Side-chain recognition between a nanobody and a nitrate reductase delta subunit

The target is the nitrate reductase delta subunit from Eggerthellaceae: MSVMTNVAYILSLIAPLFSYLKEEDYVSMQQNLAWLDVRAAAGAPLQEALSLPTWPARSSFQNELLVPGMPLAAMPVESLYKAWSTQQGNAFGATRGLYLGDPARHLSQVYRELAIEVPAEFASMPDHLTLELELLALLLDAGNGEAARQLAADHLDWLDEYDAALADRADIVAHNEALPSVRRRNLLDGIAFLRALAALAQRTVGEALAFANAAEGEAVAV

The starting nanobody, numbered sequentially rather than by antibody convention, is: EVQLVESGGGVVQPGRSLRLSCAASGFSVSNYAMHWVRQAPGKGLEWIGNIWNDGVTDYNPSLKSLVTISRDDSTNTLYLQMNSLRAEDTAIYYCARFFQIKYLKPPGGTNSWGKGTLVTVSS

Modelled complex:
């Protein structure tokens, strides 16, 4: 029980930081000592990268990295990193980089079946990483380990590709000599923070999946 | 399953001290922010304070000089020490674990509460 409970707690704390945050919410998190629990769970070397940036720094990099359509945007939305549809005959089926693909459709159905209300700002991104991590936390907290394992296996298997997208943005920023030095530093530090956050998320999801698989044994035919 | 059971309530005289316990099962109290909340007759809920995972405590400013929250990880138990009790401290006292989800809204919320223990301060 304690491993699954600790995972849910950590997921609930990290999930909002993948999304665009209002100043009030972010400053509240900076004043909340619960973030020390996240950094402790992360351990070295991630712990150092997971110090919460100042609000001016956060505001700067989230406006560039976490807003759809911005040139450097690395949106943590599952459909962007998968084939849009696996259905044969669909003209966009194998296309990647599109919103509202099969992952979005499936998660919308899951929220409806569980009677979970999704905020309006995520209506076009029901497969946003923030929501997927919150759903995983809710399922683990409810003791629904089977649904949690299925969610993680089906919808949280793309974080390596998200990290690669962040690394690509870091390379672009590092080689852009026209960027003012403060903006360059804020972007590079913000990308490093998001990469550390994604690494912690990946490990934490893996802990939930590994626990569930060990408890039930290996039942999947290969 | 998660369970929280408060105990230690009863009738006490004004000016006395009382310690309440909250026995937790199904999770470790050191893995969650834990809260004490109370509800006086005919009134709304009043937050008393909390203890974070690292042991740091925060209190309702109006109660800070009168209460202390602690926990014993080896027995998985949360405590509320109350001193200099007054008639207005008569209430049902609840413990709860801190688990919050910012965006998704499940039916029934995410808080986990005990059933409460009644404290009556009466001469």
């Amino acid at each position: 029980m304690s491993v699954m409970t600790n995972v849910a707690y950590i997921l609930s704390l990290i999930a909002p930081l993948f999304s665009y945050l209002k100043e009030e919410d972010y400053v509240s998190m900076q004043q909340n000592l619960a973030w020390l629990d996240v950094r402790a769970a992360a351990g070295a070397p991630l712990q150092e990268a997971l110090s919460l940036p100042t609000w001016p720094a956060r505001s700067s990099f989230q406006n560039e990295l976490l807003v759809p359509g911005m040139p450097l945007a690395a949106m943590p939305v599952e459909s962007l990193y998968k084939a849009w549809s696996t259905q044969q005959g669909n003209a966009f089926g194998a296309t990647r980089g599109l919103y509202l693909g099969d992952p979005a459709r499936h998660l919308s159905q899951v929220y409806r079946e569980l009677a979970i209300e999704v905020p309006a700002e995520f209506a076009s991104m029901p497969d946003h990483l923030t929501l997927e991590l919150e759903l995983l936390a809710l399922l683990l907290d409810a003791g629904n380990g089977e649904a949690a394992r299925q969610l993680a296996a089906d919808h949280l298997d793309w974080l390596d590709e998200y990290d690669a997208a962040l690394a690509d943005r870091a390379d672009i920023v590092a080689h852009n000599e026209a960027l003012p030095s403060v903006r360059r530093r804020n972007l590079l530090d913000g990308i490093a923070f998001l990469r550390a956050l994604a690494a912690l998320a990946q490990r934490t999801v893996g802990e939930a999946l590994a626990f569930a698989n060990a408890a039930e044994g290996e039942a999947v035919a290969v | 399953e998660v369970q929280l059971v408060e105990s230690g309530g009863g009738v006490v005289q004004p000016g006395r001290s009382l310690r309440l316990s909250c026995a937790a099962s199904g999770f470790s109290v050191s893995n969650y922010a834990m809260h004490w909340v109370r509800q006086a007759p005919g009134k709304g809920l009043e937050w008393i304070g909390n203890i974070w995972n690292d042991g740091v405590t925060d209190y309702n400013p109006s109660l800070k000089s009168l209460v202390t929250i602690s926990r014993d990880d080896s027995t998985n138990t949360l405590y509320l020490q109350m001193n200099s009790l007054r008639a207005e401290d008569t209430a049902i006292y609840y413990c709860a674990r801190f688990f919050q989800i910012k965006y998704l809204k499940p039916p029934g919320g995410t808080n986990s509460w005990g059933k409460g223990t009644l404290v009556t301060v009466s001469s």

All structures here, and the binding outcomes drawn from them, are computed rather than measured.

The first mutant has phenylalanine in place of Pro107 in the binder's CDR3, and reads as a loss for predicted binding against the starting design, the initial reference. Proline rests against target Ala115. The mutant cannot be placed reliably, so contacts offer no explanation, though proline's rigidity may help shape the loop.

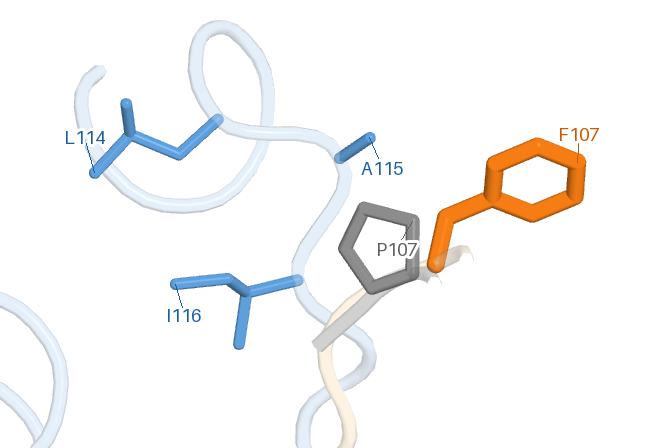
Phenylalanine (orange) in place of binder Pro107 (gray), with target Leu114, Ala115 and Ile116 in blue. These views use one predicted model apiece and draw its polar contacts as dashes; the text goes by what most predictions agree on, which may be fewer bonds.

When arginine in place of Ile101 and tryptophan in place of Tyr103 are modelled together in CDR3, the complex is greatly destabilized. In the reference, the isoleucine lies against target Glu134 and Leu138, while the tyrosine fits among target Pro16, Pro119, Phe122, Thr130 and Glu134 and hydrogen-bonds to Ser19. Both replacements are larger and may crowd these sites, but the mutant's pose is uncertain and neither can be blamed alone.

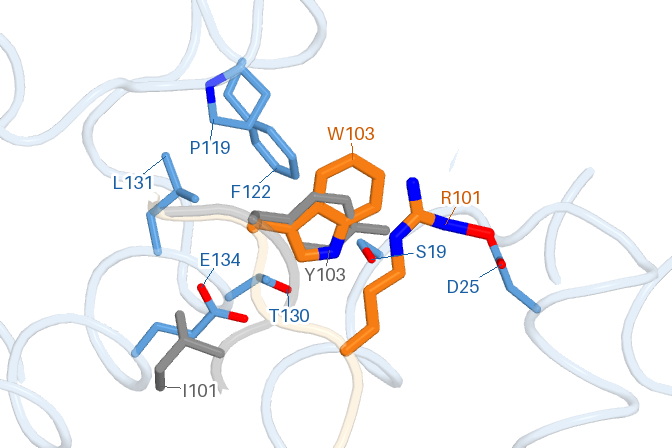
Arginine and tryptophan in place of binder Ile101 and Tyr103, with target Ser19, Asp25, Phe122 and Glu134.

The mutant with tryptophan in place of Tyr103 and glutamine in place of Leu104 is dropped, as it is predicted to bind far worse. The leucine occupies a largely hydrophobic site lined by target Tyr111, Ile116, Val118, Leu131, Leu135 and Leu138. Burying a polar amide there is probably costly, although no dependable pose emerges and the tryptophan may contribute.

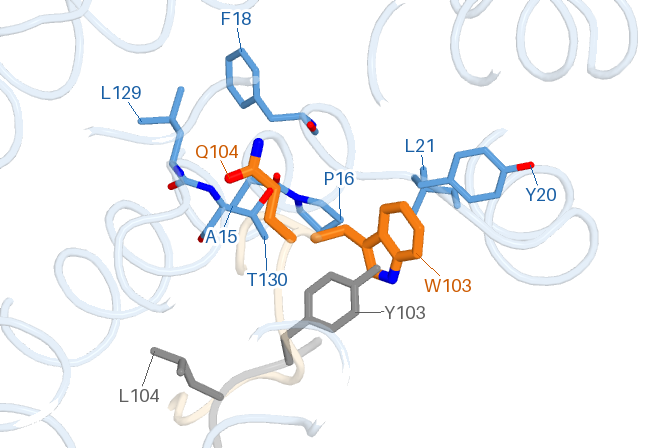
Tryptophan and glutamine in place of binder Tyr103 and Leu104, laid onto the reference pose, with target Pro16, Phe18, Tyr20 and Thr130.

Provided valine stands in place of Asp54 in CDR2, the binder's hold is expected to tighten greatly. Aspartate makes no lasting contact, whereas valine meets target Leu36 and its backbone hydrogen-bonds to target Asp37. Binder Trp52 also gains target Leu33, while binder Leu104 loses target Val118. The benefit plausibly combines nonpolar packing with the removal of a negative charge near Asp37. This mutant becomes the reference.

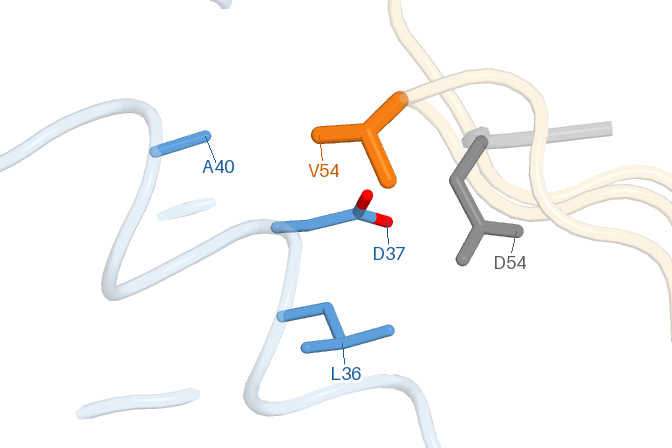
Valine in place of binder Asp54, with target Leu36, Asp37 and Ala40.

With leucine in place of Phe99 in CDR3, modelled binding moves sharply downward. Phenylalanine spans target Ala8, Tyr9 and Ser12 on one helix and Ala137 and Asp141 on another. Leucine keeps most of these and adds Leu138, but loses Tyr9, and the hydrogen bond from binder Tyr32 to target Asp141 disappears. In this setting, the aromatic ring seems to bridge the helices better.

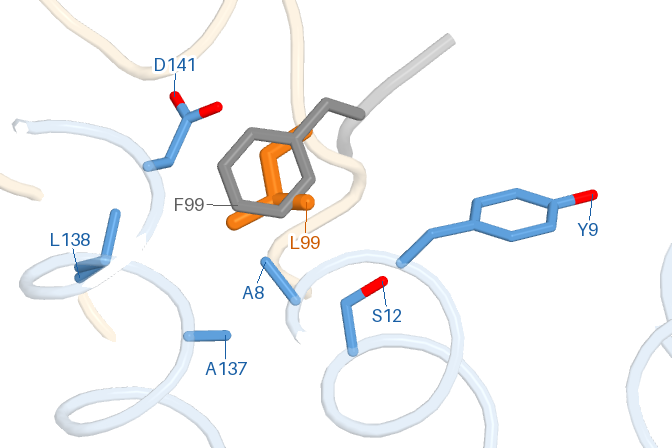
Leucine in place of binder Phe99, with target Tyr9, Ser12, Leu138 and Asp141.

Tyrosine in place of Trp52 in CDR2, together with leucine in place of Phe99, amounts to a gain for predicted binding. Tryptophan lies against target Asn32, Leu33 and Ala34; tyrosine retains the packing with Leu33 and Ala34 and adds hydrogen bonds to Asn32 and the Leu33 backbone. Binder Leu99 touches target Ser12 and Asp141, and binder Leu104 regains target Val118. Since only the tyrosine distinguishes this mutant from the preceding one, it appears responsible for the recovery. Both mutations enter the reference.

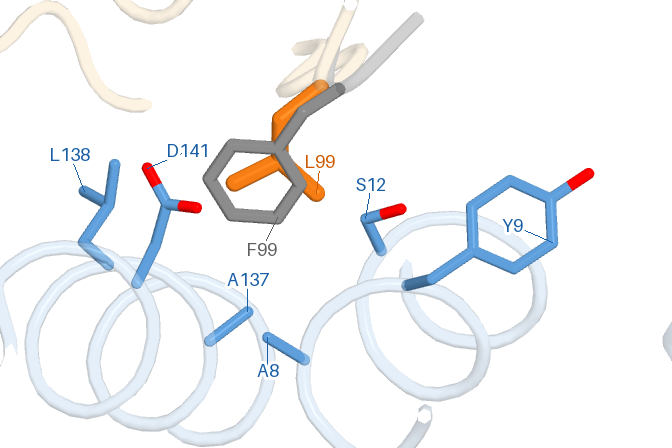
Leucine in place of binder Phe99 in the double mutant, with target Ala8, Tyr9, Ser12 and Asp141.

When serine is modelled in place of Tyr103, the complex is destabilized. The backbone hydrogen bond to target Glu134 survives, but the ring's packing and the bond to target Ser19 are gone. Neighbouring binder Lys102 also loses target Leu21 and its salt bridge to Asp25, suggesting that the tyrosine both fills its site and steadies the loop.

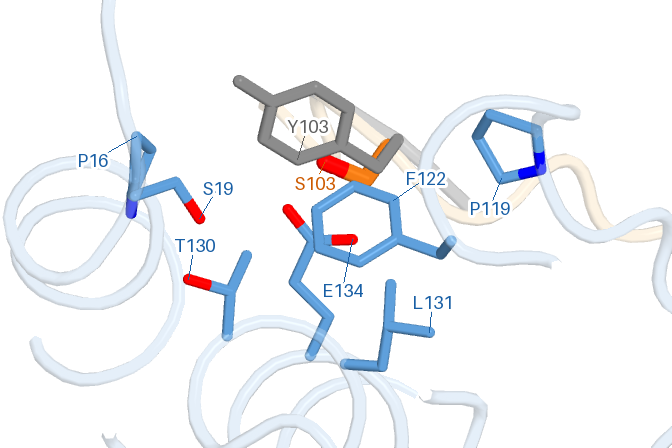
Serine in place of binder Tyr103, with target Pro16, Ser19, Pro119, Phe122 and Glu134.

The mutant with valine in place of Asn31 in CDR1 and lysine in place of Asp58 in CDR2 is set aside, with far weaker predicted binding. Valine stays against target Thr5 and Asn6 but cannot reproduce asparagine's hydrogen bond to Thr5. Position 58 only grazes the target, at Leu33 before and Gln31 after. Binder Asn53 also loses target Asn6 and Tyr9, and binder Lys102 loses target Leu21. The missing hydrogen bonds may matter, but the two mutations' effects cannot be separated.

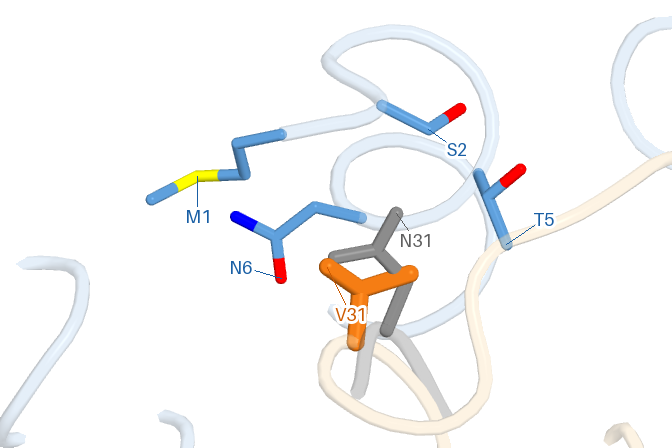
Valine in place of binder Asn31, with target Met1, Ser2, Thr5 and Asn6.

Given arginine in place of Asn53 in CDR2 and proline in place of Gln100 in CDR3, the binder's grip is predicted to tighten. Arginine gives up a hydrogen bond to target Asn6, keeps Tyr9 and Asp37, and reaches Ile10. Where glutamine merely brushes target Ser12, proline sits against Tyr9, Ser12 and Leu13. Broader packing on this helix may outweigh the losses elsewhere: binder Asn31 no longer packs against target Thr5 and Asn6, and binder Tyr52 loses its bond to target Asn32. The pair is carried into the new reference.

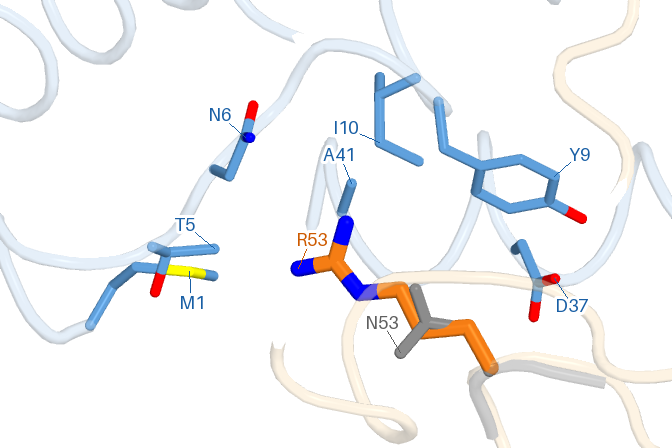
Arginine in place of binder Asn53, with target Asn6, Tyr9, Ile10 and Asp37.

With glycine in place of Pro100 and phenylalanine in place of Lys102, computed binding falls below the reference. Glycine retains only a glancing contact with target Ser12. Phenylalanine adds target Leu21 and Met29 but forfeits the salt bridge to Asp25. New contacts from binder Asn31, Tyr52 and Tyr103 do not compensate, and the cost may lie in losing the proline, the charge or both.

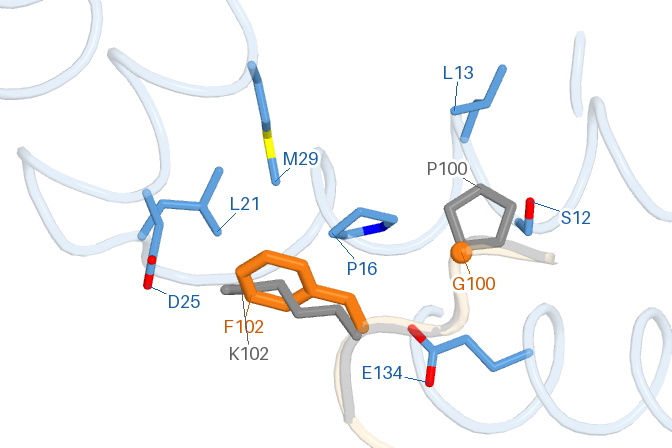
Glycine and phenylalanine in place of binder Pro100 and Lys102, with target Ser12, Leu13, Leu21, Asp25 and Met29.

Glycine in place of Tyr32 in CDR1 counts as a loss for predicted binding. The tyrosine leans on target Tyr9 and hydrogen-bonds to target Asp141, whereas glycine scarcely reaches Tyr9. Binder Asn31 gains hydrogen bonds to target Thr5 and the Ser2 backbone, apparently too little to replace the ring and its hydroxyl.

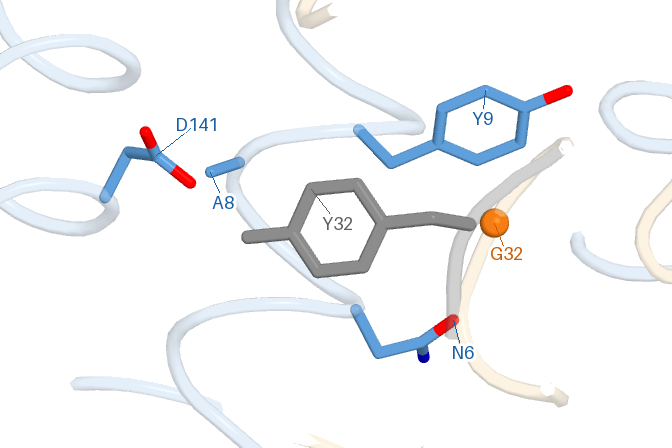
Glycine in place of binder Tyr32, with target Tyr9 and Asp141.

Modelling lysine in place of Val54 with glutamine in place of Tyr103 leaves the complex much less stable. The mutations remove the compact nonpolar group beside target Leu36 and the ring between target Pro16 and Phe122. Either could be costly, but the mutant has no trustworthy pose from which to read new contacts.

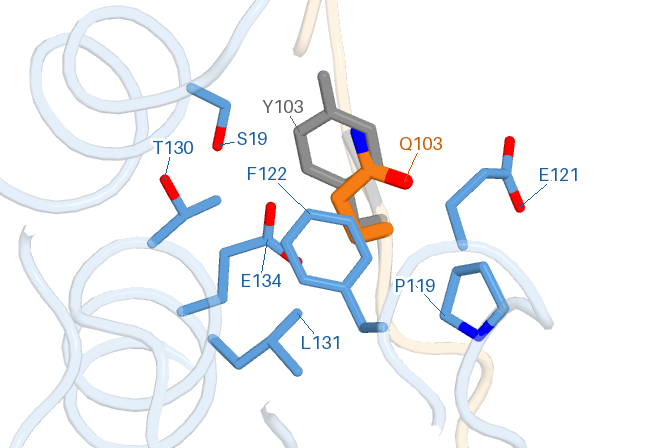
Glutamine in place of binder Tyr103, with target Ser19, Pro119, Phe122 and Glu134.

With proline in place of Tyr32, the binder's hold is expected to loosen. Proline preserves contact with target Tyr9, and binder Asn31 gains target Asn6, but the hydrogen bond to target Asp141 is lost. Glycine also lacks this bond, which suggests that touching Tyr9 is only part of the tyrosine's contribution.

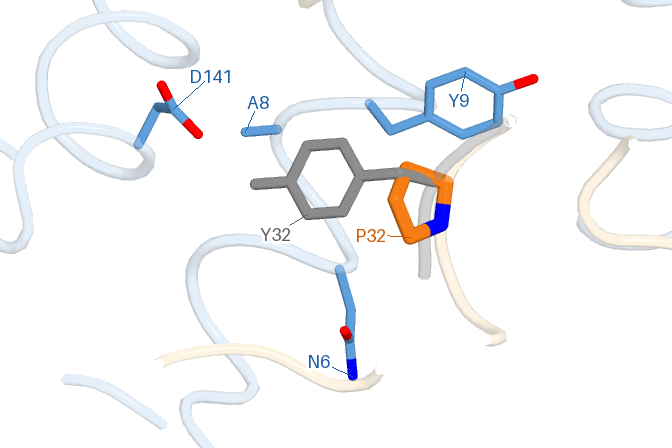
Proline in place of binder Tyr32, with target Asn6, Tyr9 and Asp141.

With methionine in place of Val54 and leucine in place of Tyr103, modelled binding drops steeply. The mutant's placement is unresolved. Leucine cannot supply tyrosine's hydrogen bond to target Ser19, and flexible methionine may fit target Leu36 less well than valine, so nonpolar character alone seems insufficient for this pair of positions.

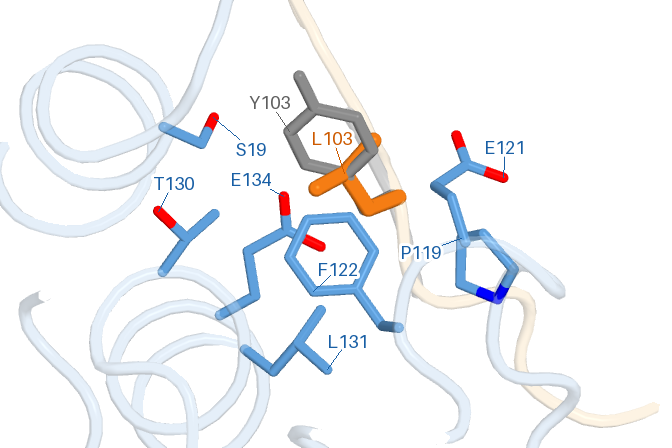
Leucine in place of binder Tyr103, with target Ser19, Pro119, Phe122 and Thr130.

The mutant with aspartate in place of Tyr32 and lysine in place of Ile101 is discarded, its predicted binding far weaker. Aspartate would bring a negative charge toward target Asp141, and lysine would put a charge where isoleucine covers target Leu138, albeit near the acidic Glu134. Without a reliable pose, both explanations remain conjecture.

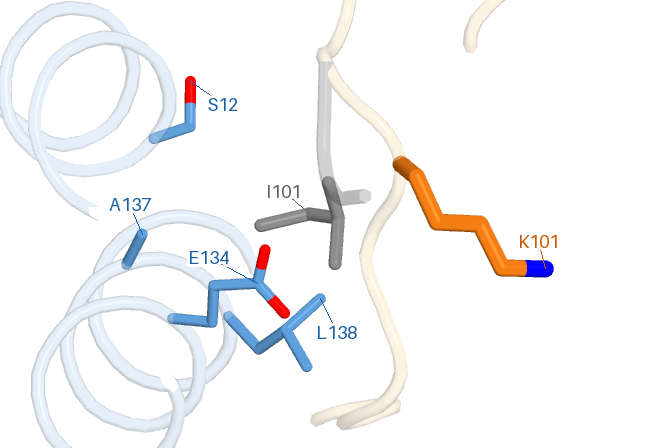
Lysine in place of binder Ile101, laid onto the reference pose, with target Ser12, Glu134, Ala137 and Leu138.

The best design overall carries Tyr52, Arg53, Val54, Leu99 and Pro100, has a confidently modelled interface, and is predicted to bind far better than the start: EVQLVESGGGVVQPGRSLRLSCAASGFSVSNYAMHWVRQAPGKGLEWIGNIYRVGVTDYNPSLKSLVTISRDDSTNTLYLQMNSLRAEDTAIYYCARFLPIKYLKPPGGTNSWGKGTLVTVSS

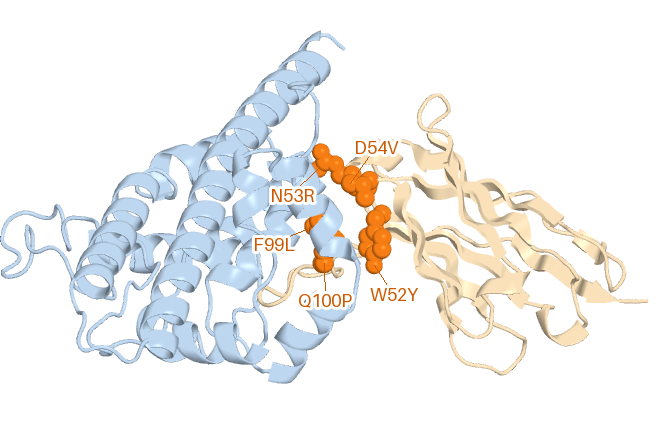
The whole final complex, with the target pale blue, the binder pale orange and side chains that differ from the start as orange spheres.

For this target, the predictions favor a CDR3 with nonpolar Ile101 and Leu104 against the helix bearing target Glu134 and Leu138, and backbone hydrogen bonds from binder positions 102 to 104 to Glu134. Binder Tyr103 supplies aromatic packing and a bond to target Ser19, and every mutant replacing it fares worse. Positive charges at binder Arg97 and Lys102 pair with target Asp141 and Asp25, and proline is preferred to phenylalanine at 107.

Around target Tyr9, the predictions favor binder Tyr32, whose hydroxyl reaches target Asp141, and the combination of binder Arg53 and Pro100. Along target Leu33 to Asp37, they favor a hydrogen-bonding tyrosine at binder position 52 and a small nonpolar valine at 54. Leucine at 99 is supported only alongside Tyr52. They argue against an acid at 54, against stripping the aromatic rings from 32 or 103, and, on the weaker evidence of paired mutations, against charged or polar side chains at 101 and 104.